# Side-chain swaps in a minibinder against a DUF2487 protein

Our target is a DUF2487 domain-containing protein from Bacillales: MNWNVKDIEVFEAEKAYIDTAVIPLIPVDFGDDIRNSGAQSEFINLLTMHLEKQFKGRMMMTPAFTYRMNGGKEDDVSRLSLWAGELSESGVKHIFYLTADSGWKQVEERMDDRLIWVPSIPLENLDDQYKHSIMEDQVKQLLNVIVQKWQKNS

We start from this 88-residue minibinder: SLQKLLLLRAKFKNTDKDLSELKKQLDEDGEMTEEDRNESSIVRKAAEALLKMIDSILENEKFTPAQVKEIKDKKEYLKGRIEEVLGQ

This is the structural model for those sequences.
């Protein structure tokens, strides 16, 4: 399920089954890490697309949470907590934050076990079929992480 | 080719940062957790994909001798980092 009017109507009607929200964390940098922030953004957007296709009947992808890649994470954690609190109050049982940025590991203990870190894979100069195969393999590997988090929070 | 070199530098920096954060986590945990195993597998695949990207760039792009040396030095450094953090 994606964050659009059509899918939101389904989400509202089927909250008992669509019990999971994923918040993509998208970095921005305007300095030395500008290219890396762009590459991570592309990777997370592509990974989110493949993850949504795998879990259409259970998982809602929110709009991206954008943040400064090289800023402090303390204020960002607080703002994410507010998003997660409102999603929880609306009836969403499981909330995950999807990132390629290992900087989030430094504050992971304050994120209520919601952080899923997936290092970006360099996909440039690969044909589209190979890119899709790699992304499908990444989603399969994430499956174990997601299932474990579902079991812990059930 | 310059665009590819700049992209490679960015990917190298990111992967080295990821390996460093994983190593810190593994050292703090002591014993390998299930999360550590899953993340190590993902980081290994990302690092190995970067090694393949380096080989592809060297084969298919033209660089100055100084640029070739830089790219090859980064490749050897990355191999050593993978072994240090993840083992063989």
């Amino acid at each position: 399920m994606n964050w659009n009017v059509k899918d939101i109507e389904v989400f509202e009607a089927e909250k008992a089954y669509i019990d999971t929200a994923v918040i993509p964390l998208i970095p921005v940098d305007f300095g030395d890490d500008i290219r890396n922030s762009g590459a991570q953004s592309e990777f997370i957007n592509l990974l989110t697309m493949h993850l949504e296709k795998q879990f259409k009947g259970r998982m809602m992808m929110t709009p991206a949470f954008t943040y400064r890649m090289n800023g402090g994470k303390e204020d960002d954690v607080s703002r994410l907590s507010l998003w997660a609190g409102e999603l929880s109050e609306s009836g969403v049982k499981h909330i995950f934050y999807l990132t390629a940025d290992s900087g989030w590991k430094q504050v992971e203990e304050r994120m209520d076990d919601r952080l899923i870190w997936v290092p970006s894979i360099p996909l440039e100069n690969l044909d589209d079929q190979y890119k899709h195969s790699i992304m499908e393999d990444q989603v399969k590997q994430l499956l174990n992480v997601i299932v474990q988090k579902w079991q812990k929070n059930s | 080719s310059l665009q590819k070199l700049l992209l490679l530098r960015a990917k190298f920096k990111n992967t080295d940062k990821d390996l460093s954060e994983l190593k810190k986590q593994l050292d703090e945990d002591g014993e390998m957790t299930e999360e550590d195993r899953n993340e190590s597998s993902i980081v290994r695949k990302a690092a190995e994909a970067l090694l393949k990207m380096i080989d592809s760039i060297l084969e298919n792009e033209k660089f100055t001798p100084a640029q070739v040396k830089e790219i090859k030095d980064k490749k050897e450094y990355l191999k050593g980092r993978i072994e240090e953090v993840l083992g063989q």

Two binder helices cover the site. Helix 1 runs along mostly polar target residues, including R35, N36, Q40 and E124. Helix 2 crosses the target's more hydrophobic W117, V118, P119 and P122, and reaches the helix bearing Q141 and V145.

Every structure and binding effect here is computed, and none is measured. We compare each mutant with the baseline, the best design so far, and keep its swaps only if it replaces that baseline.

## Helix 1 and the polar face

Let's begin with L7N. The binder's L7 rests against target E124. Predicted affinity rises sharply, and this mutant becomes the baseline. N7 hydrogen-bonds to target R35 and E124, while binder Q3 and A10 also pick up contacts with R35. An amide probably suits these charged neighbours better than a leucine side chain, which cannot hydrogen-bond.

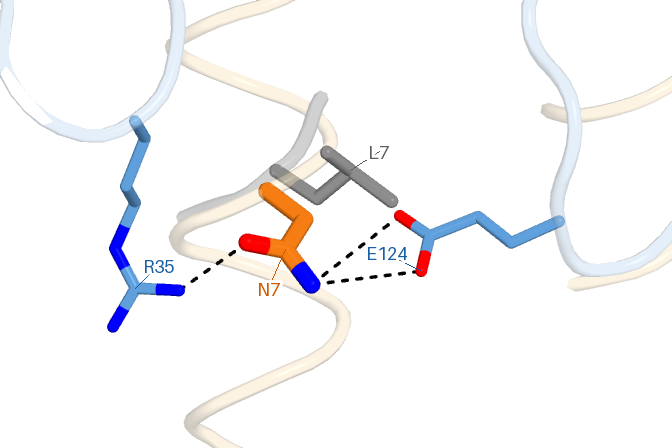
L7N beside target R35 and E124, with the old side chain gray, the new one orange and target residues blue. The close-ups each come from a single predicted structure, whose polar contacts are dashed; a bond that most other predictions lack is treated as absent in the text.

Next comes N14Q/D18F/A46I. Binder N14 hydrogen-bonds to target Q40, D18 bonds to target S102 and lies against W117, and A46 touches target P119. The mutant ranks far worse. It has no reliable modelled placement, so we cannot read new contacts. All three side chains grow, which may crowd the interface, but we can't single one out.

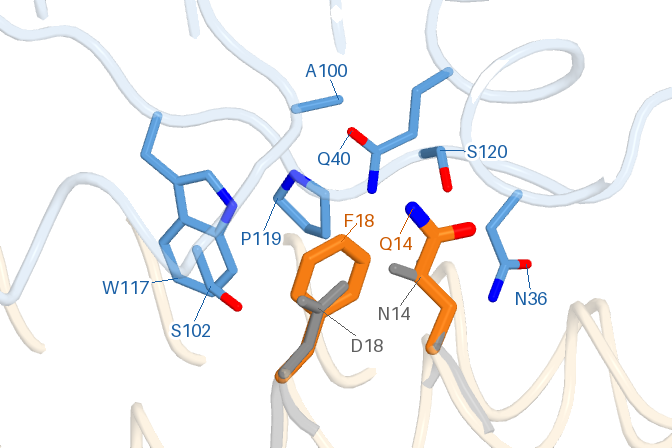
N14Q and D18F overlaid on the baseline's pose, near target Q40, S102 and W117.

What about K13N? The binder's lysine forms a salt bridge with target D33. Predicted affinity hardly moves. N13 finds no lasting partner, although binder N14 gains a hydrogen bond to target N36. The bridge may be worth little, or changes elsewhere may offset its loss.

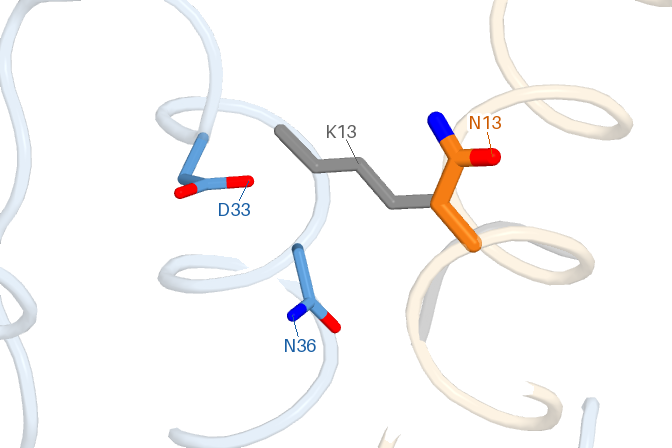
K13N with target D33 and N36.

## Around target N36 and P122

In K4H/A10Q/A49F, we change both helices. Binder K4 hydrogen-bonds to target N125, A10 touches target R35 and bonds through its backbone to N36, and A49 sits against target P122. The modelled interaction gets weaker. H4 only grazes N125 and Q10 leans on N36, while F49 spreads over target I121, P122, Y130 and I134. Binder N14 also loses its bond to Q40. Perhaps the lost hydrogen bonds outweigh the extra packing, though the swaps aren't separated.

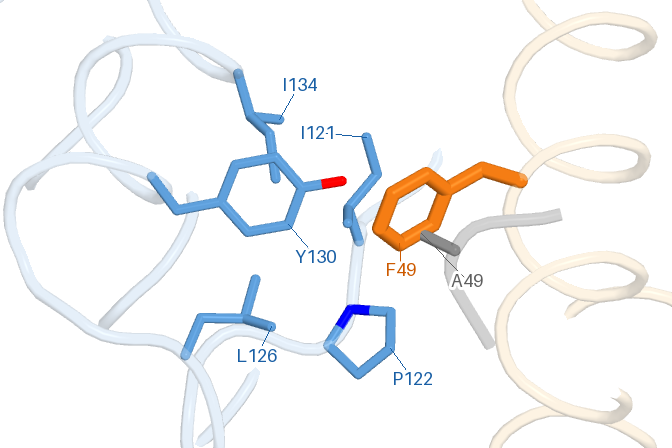
A49F among target I121, P122, L126, Y130 and I134.

Now take N14M alone, replacing the binder amide that bonds to target Q40. This is a far poorer predicted binder, with no dependable position on the target. Methionine is longer and lacks the amide, so size, polarity or both may matter. The earlier glutamine mutant kept an amide and also fared badly, which hints at size, although it carried other swaps.

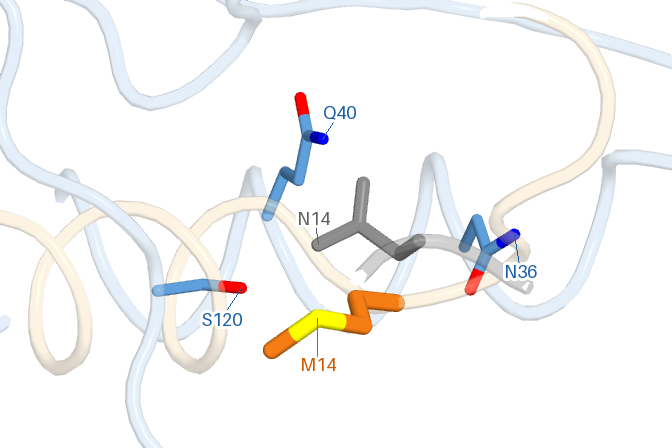
N14M overlaid on the baseline's pose, with target N36, Q40 and S120.

## Target Q148, N125 and the polar face

E34K reverses a charge on helix 2, where the glutamate just brushes target Q148. The ranking is essentially unchanged. K34 settles against Q148, and that neutral partner presumably has little preference between the charges.

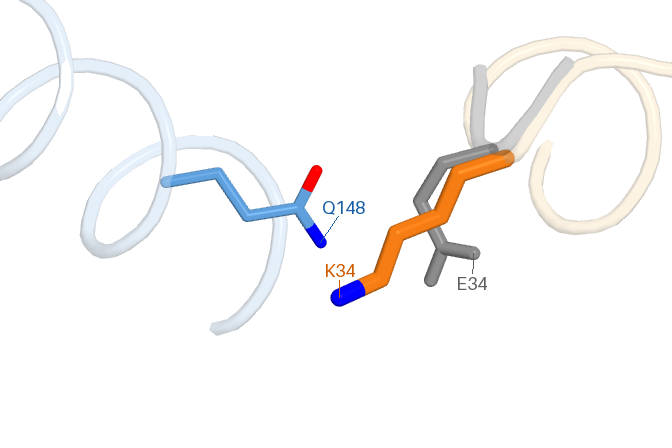
E34K next to target Q148.

Back on helix 1, consider K4F/L6K/N14R. The old residues contact target N125, R35 and Q40, respectively. Predicted affinity falls steeply, and the binding arrangement is too uncertain to describe. Arginine may be too large for position 14, consistent with the other replacements there. But K6 could also repel R35, and F4 has no side-chain hydrogen bond to offer N125.

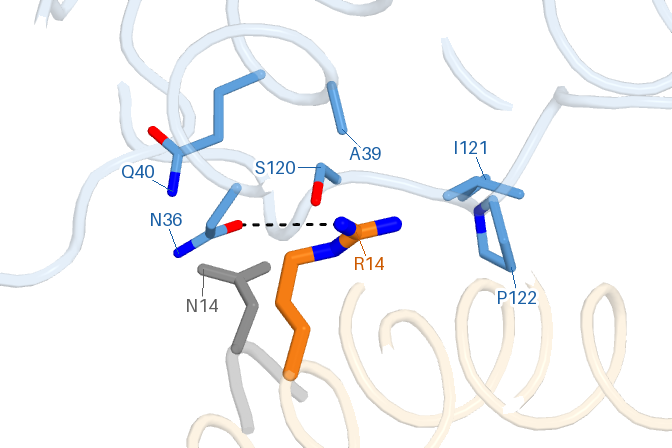
N14R with nearby target residues, including N36, Q40 and S120.

With S56E, we replace a helix 2 serine that hydrogen-bonds to the backbone of target N125. The modelled interaction stays about as strong. E56 makes only glancing contact with N125, while binder K11 regains a salt bridge to target E124. The serine's bond seems dispensable, or else compensated.

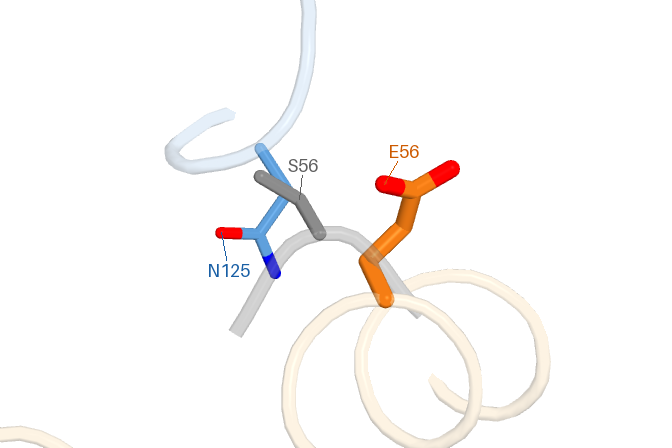
S56E beside target N125.

## The patch around target K105

Our next mutant is E21H/Q25E/E61D. On helix 1, E21 touches target S102 and hydrogen-bonds to Q106, and Q25 bonds to target K105. E61, in a binder loop, has no regular target partner. The combination ranks far worse. H21 lies against target S102, K105 and W117, and D61 still makes no stable contact. E25 forms a salt bridge with K105 but also sits close to target E108. That repulsion may contribute, as may binder A10 losing its contacts, but neither is isolated.

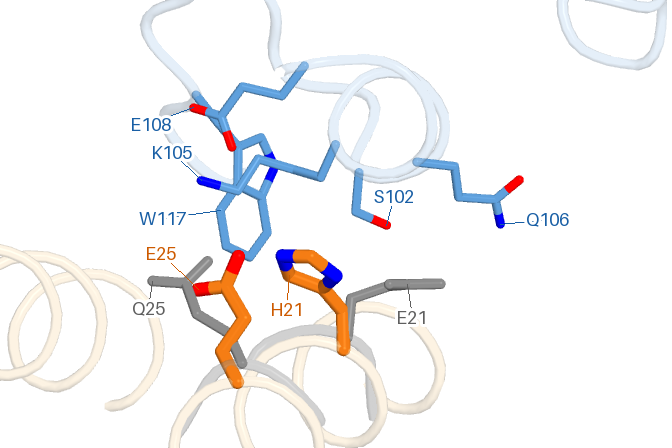
E21H and Q25E facing target S102, K105, Q106, E108 and W117.

## Helix 2 between the target's strand and helix

Now consider I42F. The binder's isoleucine sits among target V118, P119, Q138 and Q141. The modelled interaction gets much stronger, so F42 joins N7 in the baseline. The ring keeps those partners and also reaches target L142 and V145. It likely fills a hydrophobic hollow that isoleucine only partly occupies.

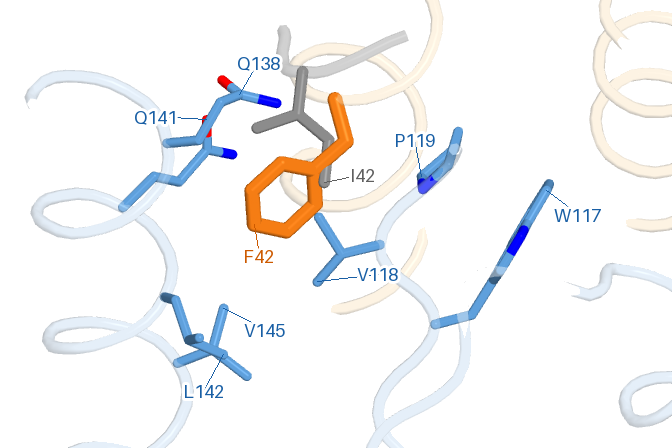
I42F among target V118, P119, Q138, Q141, L142 and V145.

F42K puts a lysine in place of that ring, which spans from target V118 across to V145. We get a much poorer predicted binder. K42 retains contact only with target P119 and Q141. Lost packing and a charge in greasy surroundings would explain this, and both swaps at this position point to a preference for nonpolar bulk.

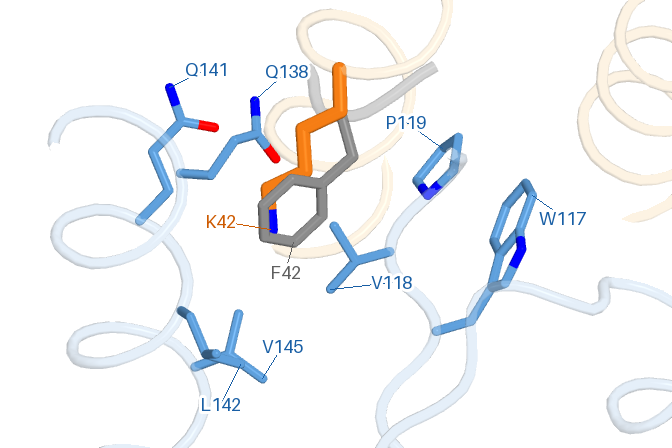
F42K with target V118, P119, Q141, L142 and V145.

One turn along the helix is K45T. Binder K45 makes a salt bridge with target D137 and rests on Q138. Predicted affinity holds roughly level. T45 touches target I134 and Q138, so modest packing may stand in for the charge pair.

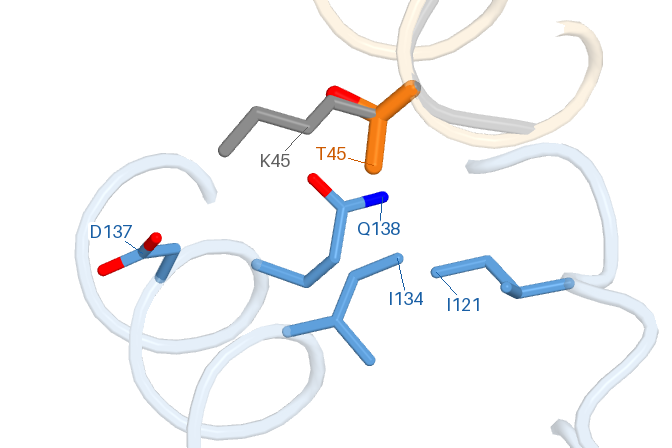
K45T near target I121, I134, D137 and Q138.

## The charged flanks of the site

E35Q neutralizes a helix 2 glutamate that pairs with target K105 but lies near the like charge of target E108. It ranks about the same, and the baseline stays. Q35 hydrogen-bonds to E108. Giving up an attraction while relieving a repulsion plausibly comes out even.

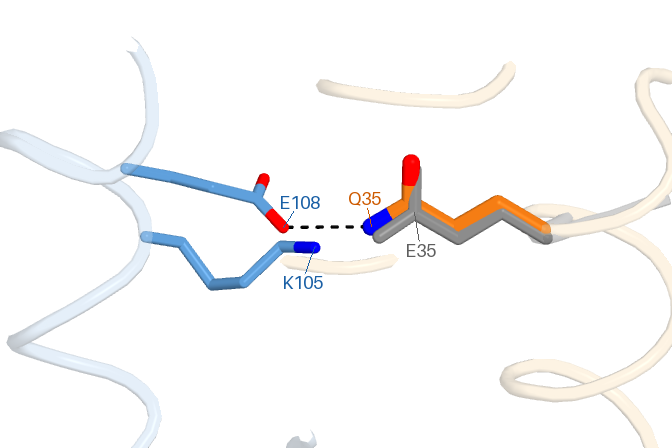
E35Q with target K105 and E108.

That swap appears again in K11R/E21V/E35Q. Binder K11 touches target P122 and pairs with E124, E21 now lies against target S102, K105 and W117, and E35 pairs with K105. Predicted affinity rises, and all three swaps enter the baseline. R11 keeps the lysine's contacts and adds a hydrogen bond to target S120. V21 rests on S102 and K105, and Q35 again bonds to E108. Since E35Q alone changes little, the gain probably involves arginine's extra bonding, the valine, or the combination.

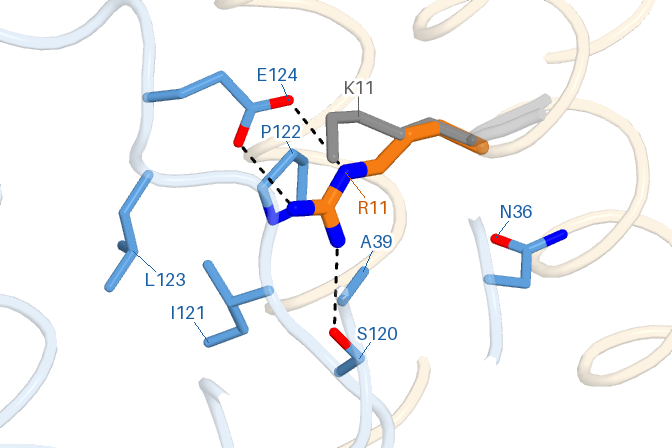
K11R beside target S120, P122 and E124.

A10W/K13Y/V21H brings rings onto helix 1. Binder A10 contacts target R35 and N36, K13 pairs with target D33, and V21 touches target S102 and K105. The modelled interaction gets far weaker. W10 lies against target R35, N36 and A39, Y13 has no consistent partner, and H21 keeps only S102. Binder N7 trades its bond to R35 for one to E124, and N14 trades Q40 for N36. The bulky tryptophan may displace the helix, but the other swaps could share responsibility.

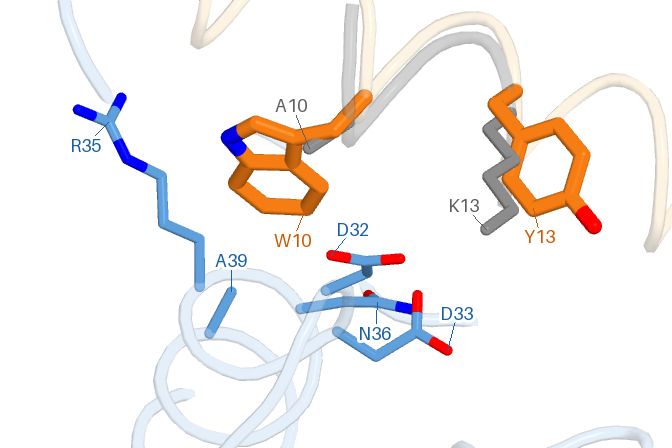
A10W and K13Y against target D32, D33, R35, N36 and A39.

Then we have Q3A/R11H/V43L. Binder Q3 hydrogen-bonds to target R35, R11 engages target S120, P122 and E124, and V43 covers target W117 and P119. The result is a comparable predicted binder. A3 scarcely reaches R35, H11 touches P122 and hydrogen-bonds to E124, and L43 keeps only P119. New contacts elsewhere, such as binder L22 against W117, may balance the losses.

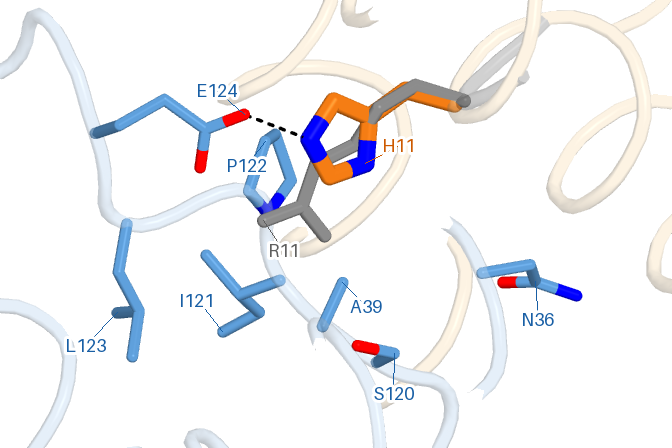
R11H near target S120, P122 and E124.

## The whole interface

The best design overall carries L7N/K11R/E21V/E35Q/I42F. It ranks far better than the start, and its interface is predicted with confidence.

Here is its sequence: SLQKLLNLRARFKNTDKDLSVLKKQLDEDGEMTEQDRNESSFVRKAAEALLKMIDSILENEKFTPAQVKEIKDKKEYLKGRIEEVLGQ

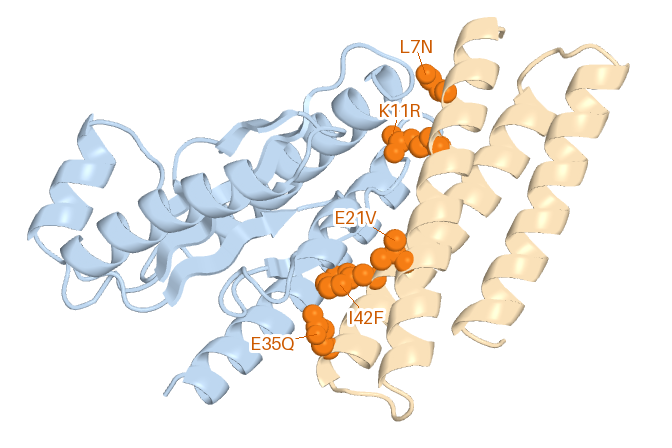
The final complex, with the target pale blue, the binder pale orange and side chains that differ from the start as orange spheres.

So what does this target want? The predictions most clearly favor a large hydrophobic ring at binder position 42, reaching target L142 and V145, and a small polar amide at position 7, beside target R35. They also favor keeping N14 opposite target Q40, since every mutant with a longer residue there ranks far worse.

Binder R11, V21 and Q35 are favored as a set, without separate credit. Positions 13, 34, 45 and 56 each tolerate the single swap tried, so they appear to leave some freedom.

The predictions argue against lysine at 42 and methionine at 14. More tentatively, because the evidence comes from combined swaps, they favor keeping position 10 small and avoiding histidine at 21 or an acid at 25, near target E108.